# Shaping a minibinder against the YafQ toxin

The target is YafQ, an mRNA-degrading endonuclease from Gammaproteobacteria and the toxin of the YafQ-DinJ toxin-antitoxin module.

Target sequence: MKVMQTPRFQRAAKKLKRSQKADLDNAIRCLIEEPDIGDVKVGDLAGIRVYKFKMTGQLTLLAYRYDDGELTLTLLMLGSHENFYRDLKR

Starting design, a 91-residue minibinder: PPNLSPEEREEARRRELQMLLRVLLAVIATFEEDHGFSPKMRELFRQAMEAVRAGDLDLQVKYLQEMVDEADDPEARMMFDAVKSVVERLQ

In silico complex, binder last:
Amino acid sequence: MKVMQTPRFQRAAKKLKRSQKADLDNAIRCLIEEPDIGDVKVGDLAGIRVYKFKMTGQLTLLAYRYDDGELTLTLLMLGSHENFYRDLKR
Amino acid sequence: PPNLSPEEREEARRRELQMLLRVLLAVIATFEEDHGFSPKMRELFRQAMEAVRAGDLDLQVKYLQEMVDEADDPEARMMFDAVKSVVERLQ
Repeated sequence: MKVMQTPRFQRAAKKLKRSQKADLDNAIRCLIEEPDIGDVKVGDLAGIRVYKFKMTGQLTLLAYRYDDGELTLTLLMLGSHENFYRDLKR
Repeated sequence: PPNLSPEEREEARRRELQMLLRVLLAVIATFEEDHGFSPKMRELFRQAMEAVRAGDLDLQVKYLQEMVDEADDPEARMMFDAVKSVVERLQ
């Protein structure tokens, strides 16, 4: 399986502390093993899924897309509800 | 990237904004599942999504502004306004 990351995802992941990265790595491992675990959102617009998990106790959203035909997992954005809005300025 | 023409840079910018818009709509849908929407808010969201499908930027801004105005929750207001701002950058 190919795992791709957007620049926005990469920037958010780069800011994480070691314990947060461990929780993110576990979440990504879960997605690699079961890419359809996240809920499909606005599916007819983009096929985007959202996976919820705890990152050092904080509810965190991982937005992603999975292309079954190409076996490609694309990590789009990472954050809490509040952090998604804050990063729009960049 | 330094090798893109101005037209290619603008196309890449628009593609990124359109992807961002769709991610933010997915976040709104997640918020709705967790907190619920009034019937009026749910209809406004449906109309906003239909405006996205139609590529009608003016209608997208209109319905997103109505969602901002309808929201009682400050977090919801900030979220809807942020999405509206993304659409405005596409105009």

Helix 1 of the binder supplies most of the interface. Its Met19, Leu20, Val23, Leu24 and Val27 lie against a hydrophobic surface made of the target's Leu61, Ala63, Leu76, Met77, Phe84 and Leu88. Around that surface, the binder's Glu16, Glu33 and Asp34 form salt bridges with the target's Arg8, Lys41 and Lys52, respectively. Helix 2 rests on the target loop carrying Val42 and Leu45, and helix 4 meets the target's C-terminal helix at Tyr85 and Leu88.

All structures and changes in binding described here are computational predictions, with no measurement to confirm them. Each variant is built on the baseline, the best design so far, and compared with it. A substitution is carried forward only if it improves on that baseline.

## 1. p.Val27Gly

The binder's Val27, in helix 1, sits against the target's Leu61 and Phe84. With glycine in its place, predicted binding is essentially unchanged.

Gly27 only grazes the target's His81, Phe84 and Tyr85. The binder's Glu16 loses its salt bridge, while its Leu24 gains a backbone hydrogen bond to target Tyr85 and its Arg22 and Leu24 find extra packing. These changes may roughly cancel.

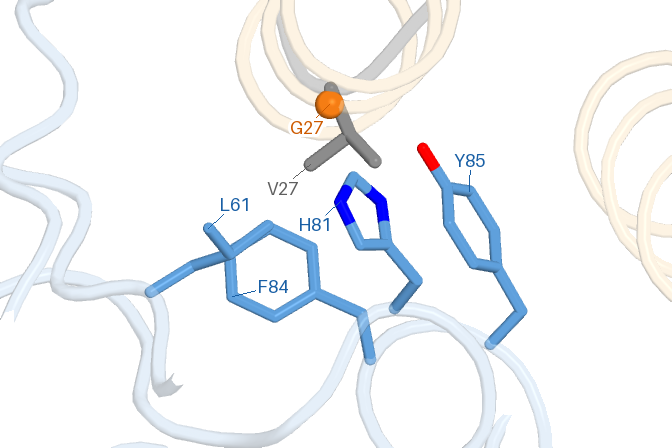
The p.Val27Gly substitution near target Leu61, His81, Phe84 and Tyr85, with the old side chain in gray, the new in orange and target residues in blue. Here and below, any dashes link polar atoms that lie close in one sampled model; the text goes by what most predictions agree on, which may be fewer bonds.

## 2. p.Ala29Pro

Further along helix 1, Ala29 touches the target's Lys41. A proline here is expected to bind about as well.

Pro29 keeps that contact, and the hydrogen bond from the binder's Leu24 backbone to target Tyr85 appears again. Proline has no amide hydrogen and often distorts a helix, but this site seems to accommodate it.

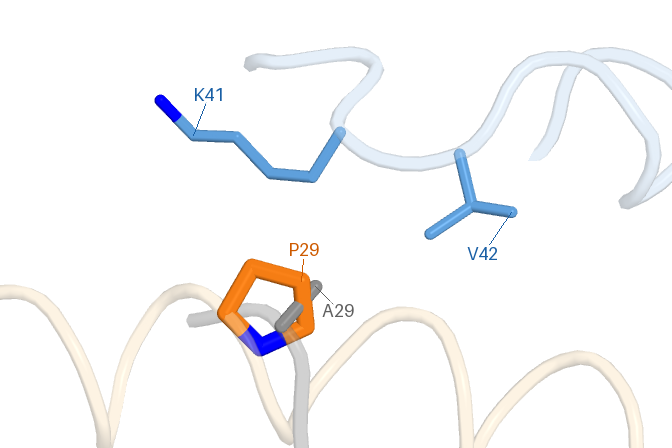
The p.Ala29Pro substitution beside target Lys41 and Val42.

## 3. p.Leu20Phe

Leu20 of helix 1 nestles among the target's Arg8, Met77 and Leu88. Phenylalanine is predicted to weaken binding.

The ring reaches the same partners, so the contacts alone do not explain the loss. A broad, rigid side chain may fit this spot less comfortably than leucine.

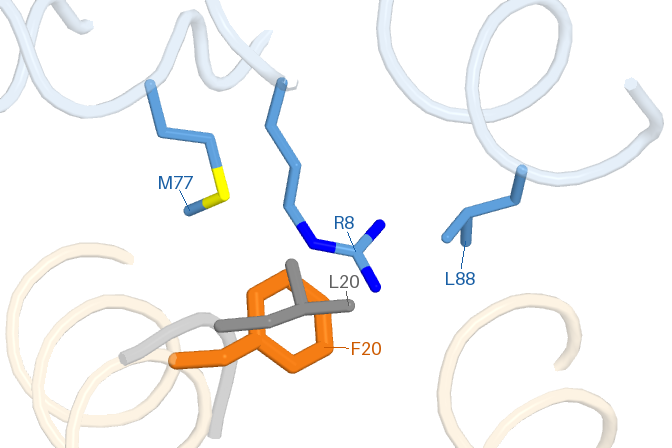
The p.Leu20Phe substitution among target Arg8, Met77 and Leu88.

## 4. p.Ala29Asp

The binder's Ala29, next to the target's Lys41, becomes aspartate. Predicted binding stays level.

Asp29 lies against target Lys41 and Val42 and hydrogen-bonds to the Val42 backbone. The cost of stripping water from a carboxylate may offset the new bond.

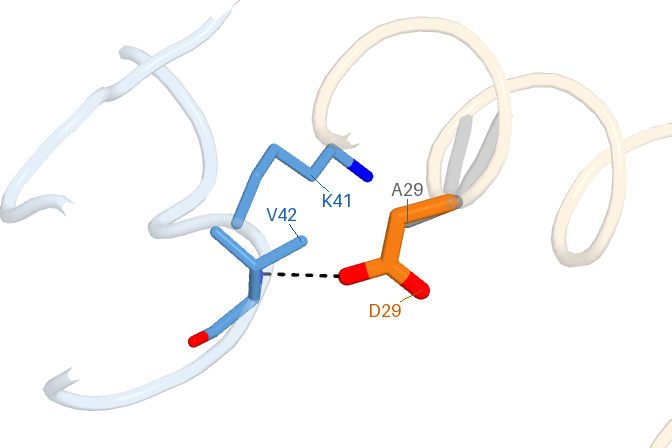
The p.Ala29Asp substitution with target Lys41 and Val42.

## 5. p.Met79Arg

Met79, in helix 4, leans on the target's Tyr85. The arginine variant is expected to be a much weaker binder.

No reliable binding pose emerges, so there are no new contacts to interpret. One possibility is that a charged group is poorly tolerated where methionine offered the tyrosine ring a nonpolar surface.

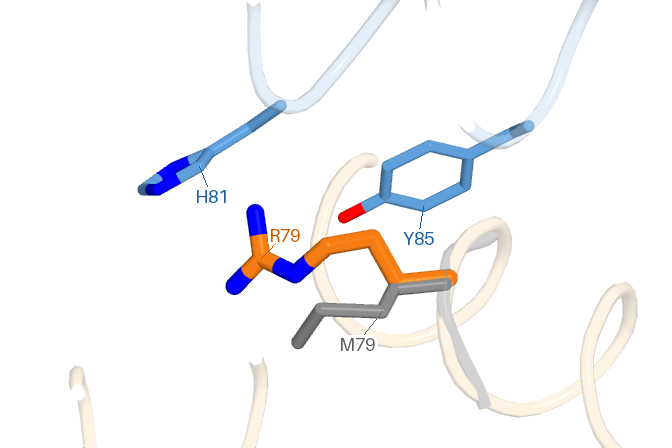
The p.Met79Arg variant laid onto the baseline's pose, near target His81 and Tyr85.

## 6. p.Ala82Met

A turn later in helix 4, the small Ala82 also touches the target's Tyr85. With methionine, predicted binding is weaker.

Met82 reaches the target's Phe84, Tyr85, Leu88 and Lys89, but the binder's Leu20 loses its hold on target Leu88. The longer side chain probably crowds the target's C-terminal helix, so touching more residues need not mean fitting better.

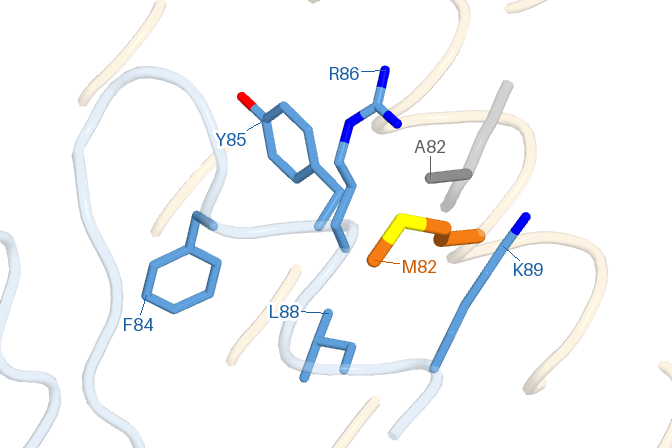
The p.Ala82Met substitution against target Phe84, Tyr85, Arg86, Leu88 and Lys89.

## 7. p.Leu20Met

Methionine replaces the binder's Leu20, which contacts the target's Arg8, Met77 and Leu88. The swap is predicted to make little difference to binding.

Met20 retains these partners, and the binder's Met19 picks up target Met77. Flexible, nonpolar and close to leucine in volume, methionine can plausibly adapt where phenylalanine cannot.

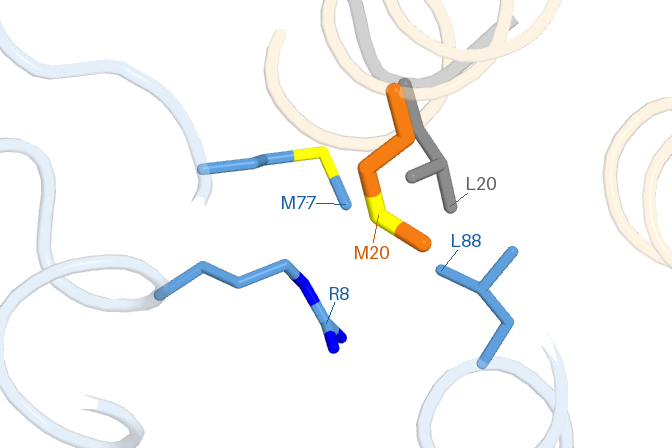
The p.Leu20Met substitution among target Arg8, Met77 and Leu88.

## 8. p.Ala29Gln

Glutamine takes the place of the binder's Ala29 beside target Lys41. This variant is expected to be a comparable binder.

Gln29 still touches that lysine, while the binder's Met49 slips off target Val42. On the starting design, position 29 appears fairly indifferent to side-chain chemistry.

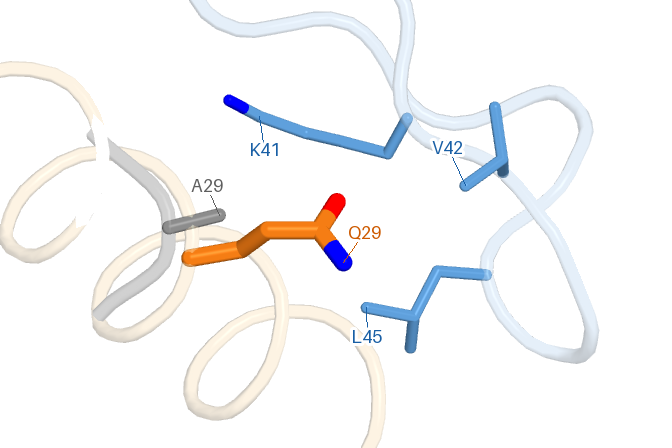
The p.Ala29Gln substitution near target Lys41, Val42 and Leu45.

## 9. p.Phe31Tyr

Phe31 of helix 1 only brushes the target's His81. Adding a hydroxyl to make tyrosine leaves predicted binding about where it was.

Tyr31 makes no consistent contact with the target, which suggests that the hydroxyl finds no partner and that little is lost.

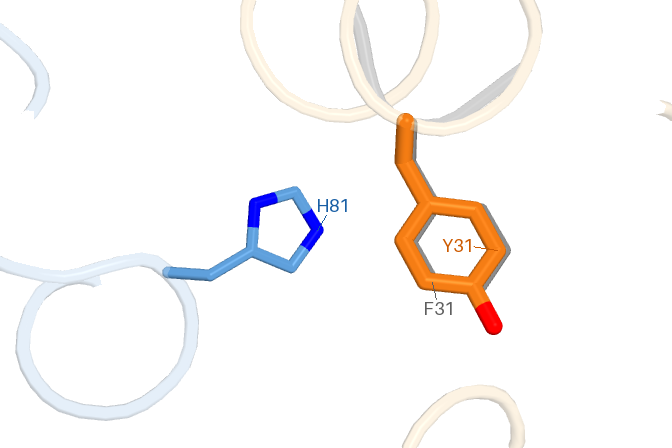
The p.Phe31Tyr substitution near target His81.

## 10. p.Leu24Gly

Leu24, in helix 1, presses on the target's Leu88. Removing its side chain is predicted to strengthen binding, and Gly24 enters the baseline.

The glycine hardly reaches the target, and the gains come in helix 4. There Glu75 packs against and hydrogen-bonds to target Tyr85, and Ala82 now meets target Leu88, although in helix 2 Met49 leaves target Val42. Glycine usually costs a helix some stability, but here the space it frees may let the target's C-terminal helix settle against the binder.

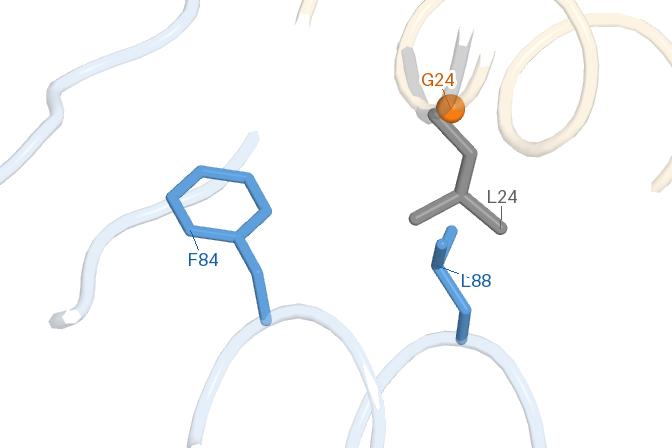
The p.Leu24Gly substitution facing target Phe84 and Leu88.

## 11. p.Leu20Gln

On the Gly24 baseline, the binder's Leu20 still lies among target Arg8, Met77 and Leu88. Glutamine here is expected to give a weaker binder.

Of those partners, Gln20 keeps only Leu88. The binder's Arg22, Ala26 and Arg53 also lose packing on the target's Ala46, Ile48 and Leu45, respectively. A polar amide probably suits this largely nonpolar site poorly, and the disturbance seems to spread.

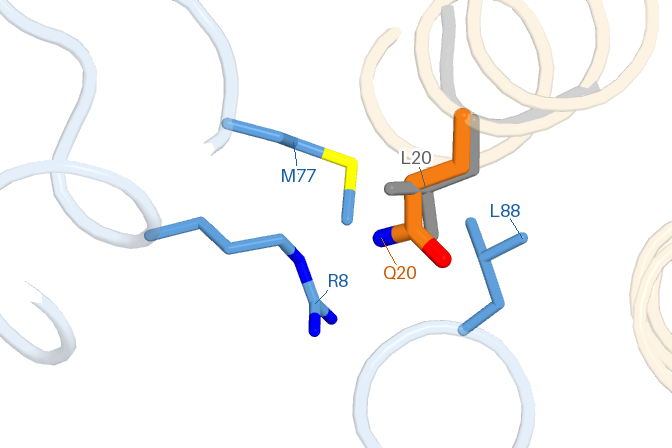
The p.Leu20Gln substitution with target Arg8, Met77 and Leu88.

## 12. p.Glu33Gln

Glu33 of helix 1 forms a salt bridge with the target's Lys41 but also sits near its negatively charged Asp39. With neutral glutamine, predicted binding is much the same.

Gln33 hydrogen-bonds to both residues. Giving up an attraction and a repulsion together likely makes for an even trade.

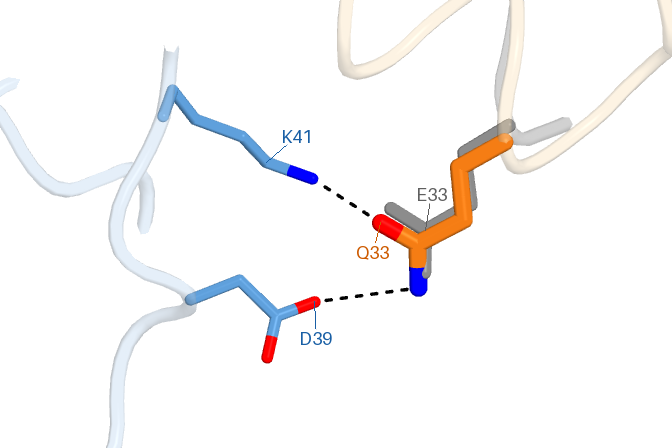
The p.Glu33Gln substitution near target Asp39 and Lys41.

## 13. p.Met49Ile

In helix 2, Met49 now rests on the target's Leu45. Isoleucine is predicted to neither strengthen nor weaken binding appreciably.

Ile49 covers target Val42 as well as Leu45. Either nonpolar side chain appears adequate for this loop.

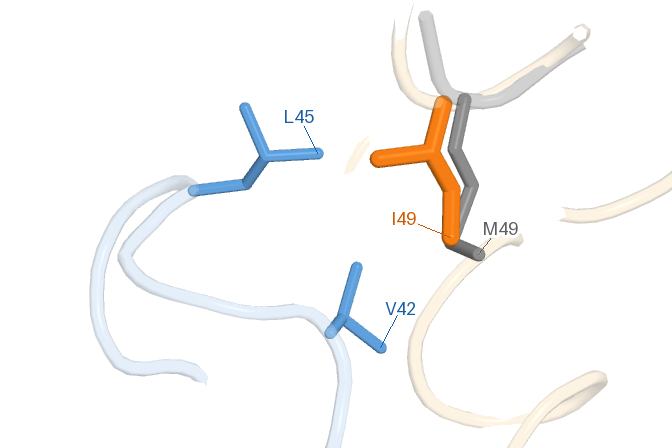
The p.Met49Ile substitution against target Val42 and Leu45.

## 14. p.Ala82Leu

The binder's Ala82 is now tucked against the target's Tyr85, Leu88 and Lys89. Predicted binding is far weaker with leucine.

Leu82 keeps Tyr85 and Lys89 but loses Leu88. Polar links along helix 4 also break: Glu75 to target Tyr85, Asp81 to target Lys89, and Arg89 to the backbone of target Leu88. Despite some new packing elsewhere, the extra bulk seems to wedge the helices apart.

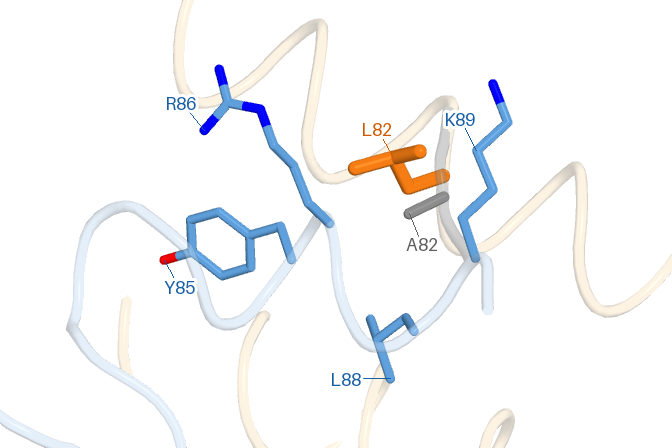
The p.Ala82Leu substitution against target Tyr85, Arg86, Leu88 and Lys89.

## 15. p.Val27Leu

The binder's Val27, in contact with target Leu61 and Phe84, grows to leucine. The result is expected to be a similar binder.

Leu27 trades target Leu61 for Tyr85 while keeping Phe84, and the binder's Met49 regains target Val42. The larger side chain apparently shifts the packing without improving it.

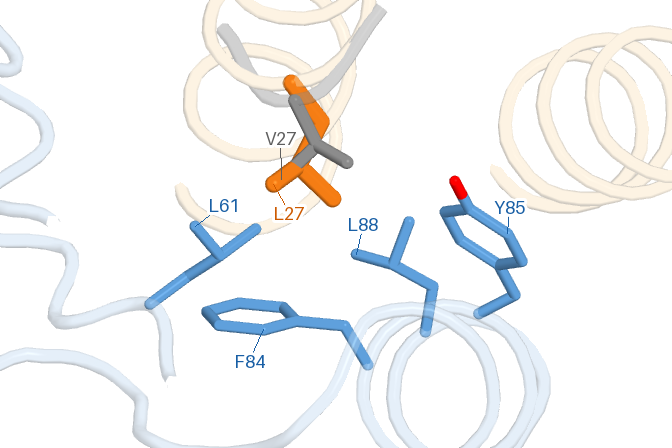
The p.Val27Leu substitution among target Leu61, Phe84, Tyr85 and Leu88.

## 16. p.Ala82Lys

Lysine replaces the binder's Ala82 in its niche beside target Tyr85, Leu88 and Lys89. This is predicted to weaken binding sharply.

Lys82 holds only Tyr85. The binder's Asp81 loses its salt bridge to target Lys89, and its Arg89 loses a hydrogen bond to that residue's backbone. Charge repulsion may contribute, but since uncharged methionine and leucine also fare poorly, size is the likelier common cause.

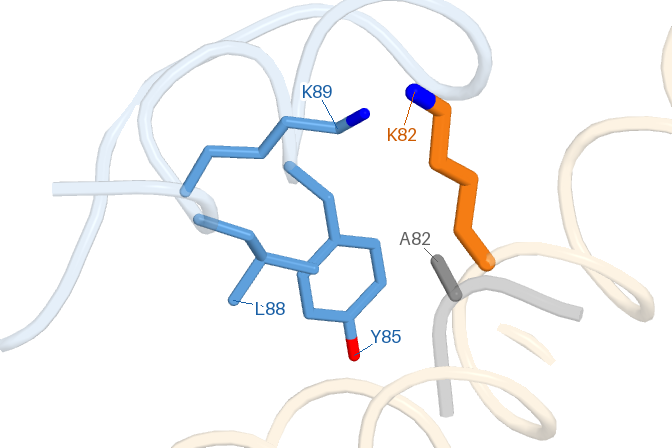
The p.Ala82Lys substitution with target Tyr85, Leu88 and Lys89.

## 17. p.Met78Leu

Met78 of helix 4 lies against the target's Tyr85. Predicted binding holds steady with leucine.

Leu78 keeps the contact. The binder's Glu75 and Met79 lose theirs with the tyrosine, while its Met49 returns to target Val42. That such losses cost so little cautions against giving any one contact much weight.

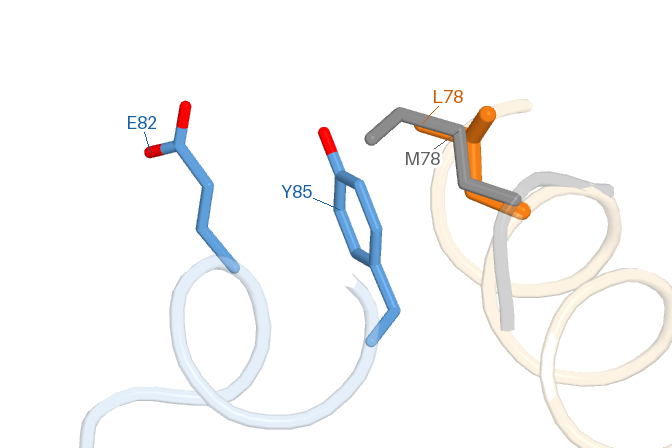
The p.Met78Leu substitution near target Glu82 and Tyr85.

## 18. p.Ala29Pro

Proline is tried at binder position 29 again, this time on the Gly24 baseline, where Ala29 only skims the target's Lys41. Predicted binding is stronger, and Pro29 joins the baseline.

The proline itself scarcely touches Lys41, but its neighbors engage. The binder's Thr30 hydrogen-bonds to target His81, Phe31 packs against the same histidine, and Glu33 forms a salt bridge with target Lys52. Meanwhile, its Glu75 and Arg89 give up hydrogen bonds to the target. Proline may reorient the end of helix 1 in a way that pays off only once Leu24 is gone, given its neutral result in variant 2.

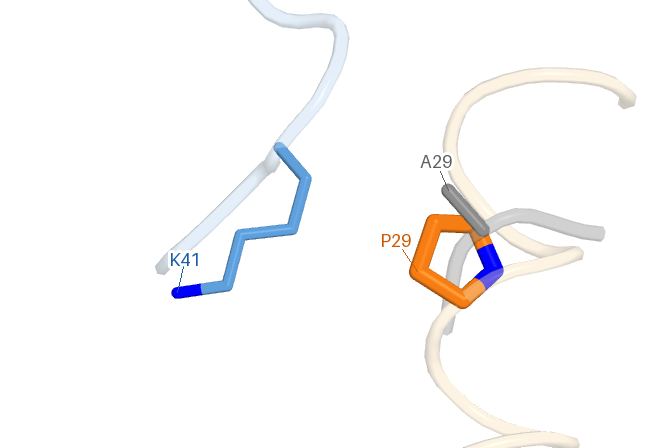
The p.Ala29Pro substitution beside target Lys41.

## 19. p.Val27Gly

With Gly24 and Pro29 in place, the binder's Val27 still contacts target Leu61 and Phe84. Changing it to glycine is expected to give a stronger binder, and the substitution is kept.

Gly27 makes only glancing contact with target Val50 and Tyr85. The binder's Gly24 backbone now hydrogen-bonds to target Tyr85, its Val23 reaches target Leu88, and its Asp34 packs against target Lys52. In exchange, its Thr30 loses the bond to target His81, and its Met79 and Ala82 leave target Leu88. The same substitution was neutral in variant 1, so a closer approach of helix 1 may help only after the other changes have made room.

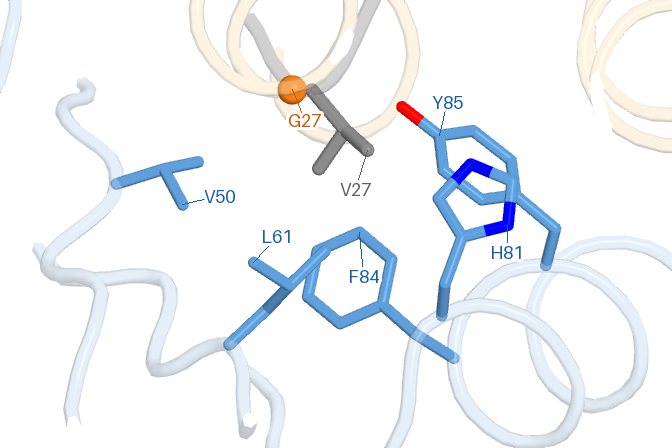
The p.Val27Gly substitution near target Val50, Leu61, His81, Phe84 and Tyr85.

## The resulting design

The best design overall is p.Leu24Gly + p.Val27Gly + p.Ala29Pro. Its interface is modelled with confidence, and its predicted binding is much stronger than that of the starting design.

Final sequence: PPNLSPEEREEARRRELQMLLRVGLAGIPTFEEDHGFSPKMRELFRQAMEAVRAGDLDLQVKYLQEMVDEADDPEARMMFDAVKSVVERLQ

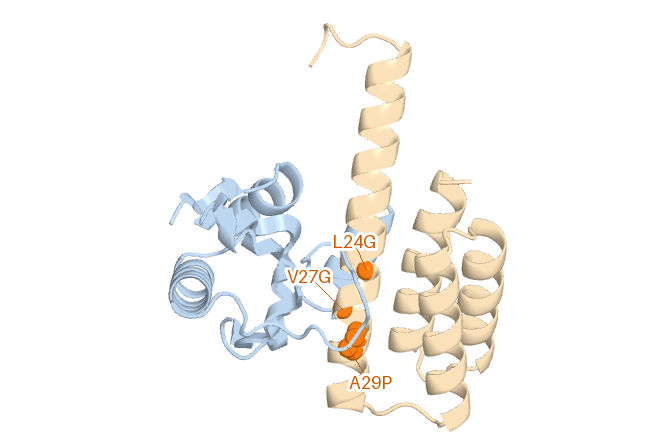
The final complex, with the target in pale blue, the binder in pale orange and the side chains that differ from the start as orange spheres.

## What YafQ wants from a binder

The predictions favor a helix 1 that combines nonpolar anchors with open space. Binder position 20 does best with leucine or methionine against target Arg8 and Leu88, while Val23 sits on the target's Ile48, Ala63, Leu76, Met77, Phe84 and Leu88. Glycine is favored at binder position 24, whose backbone bonds to target Tyr85 in the final model. Proline at 29 and glycine at 27 help only on top of earlier substitutions, so neutral changes deserve a second try when their surroundings shift.

In helix 4, the predictions favor keeping methionine at 79 against target Tyr85 and a small alanine at 82. Binder positions 49 and 78 accept the alternative nonpolar residues tried. Around the rim, the final model pairs the binder's Glu16 with target Arg8, Glu33 and Asp34 with target Lys52, and Asp81 with target Lys89, though the charge at 33 proved dispensable on an earlier baseline.

The substitutions to avoid, by these predictions, are phenylalanine or glutamine at binder position 20, arginine at 79, and bulky side chains at 82.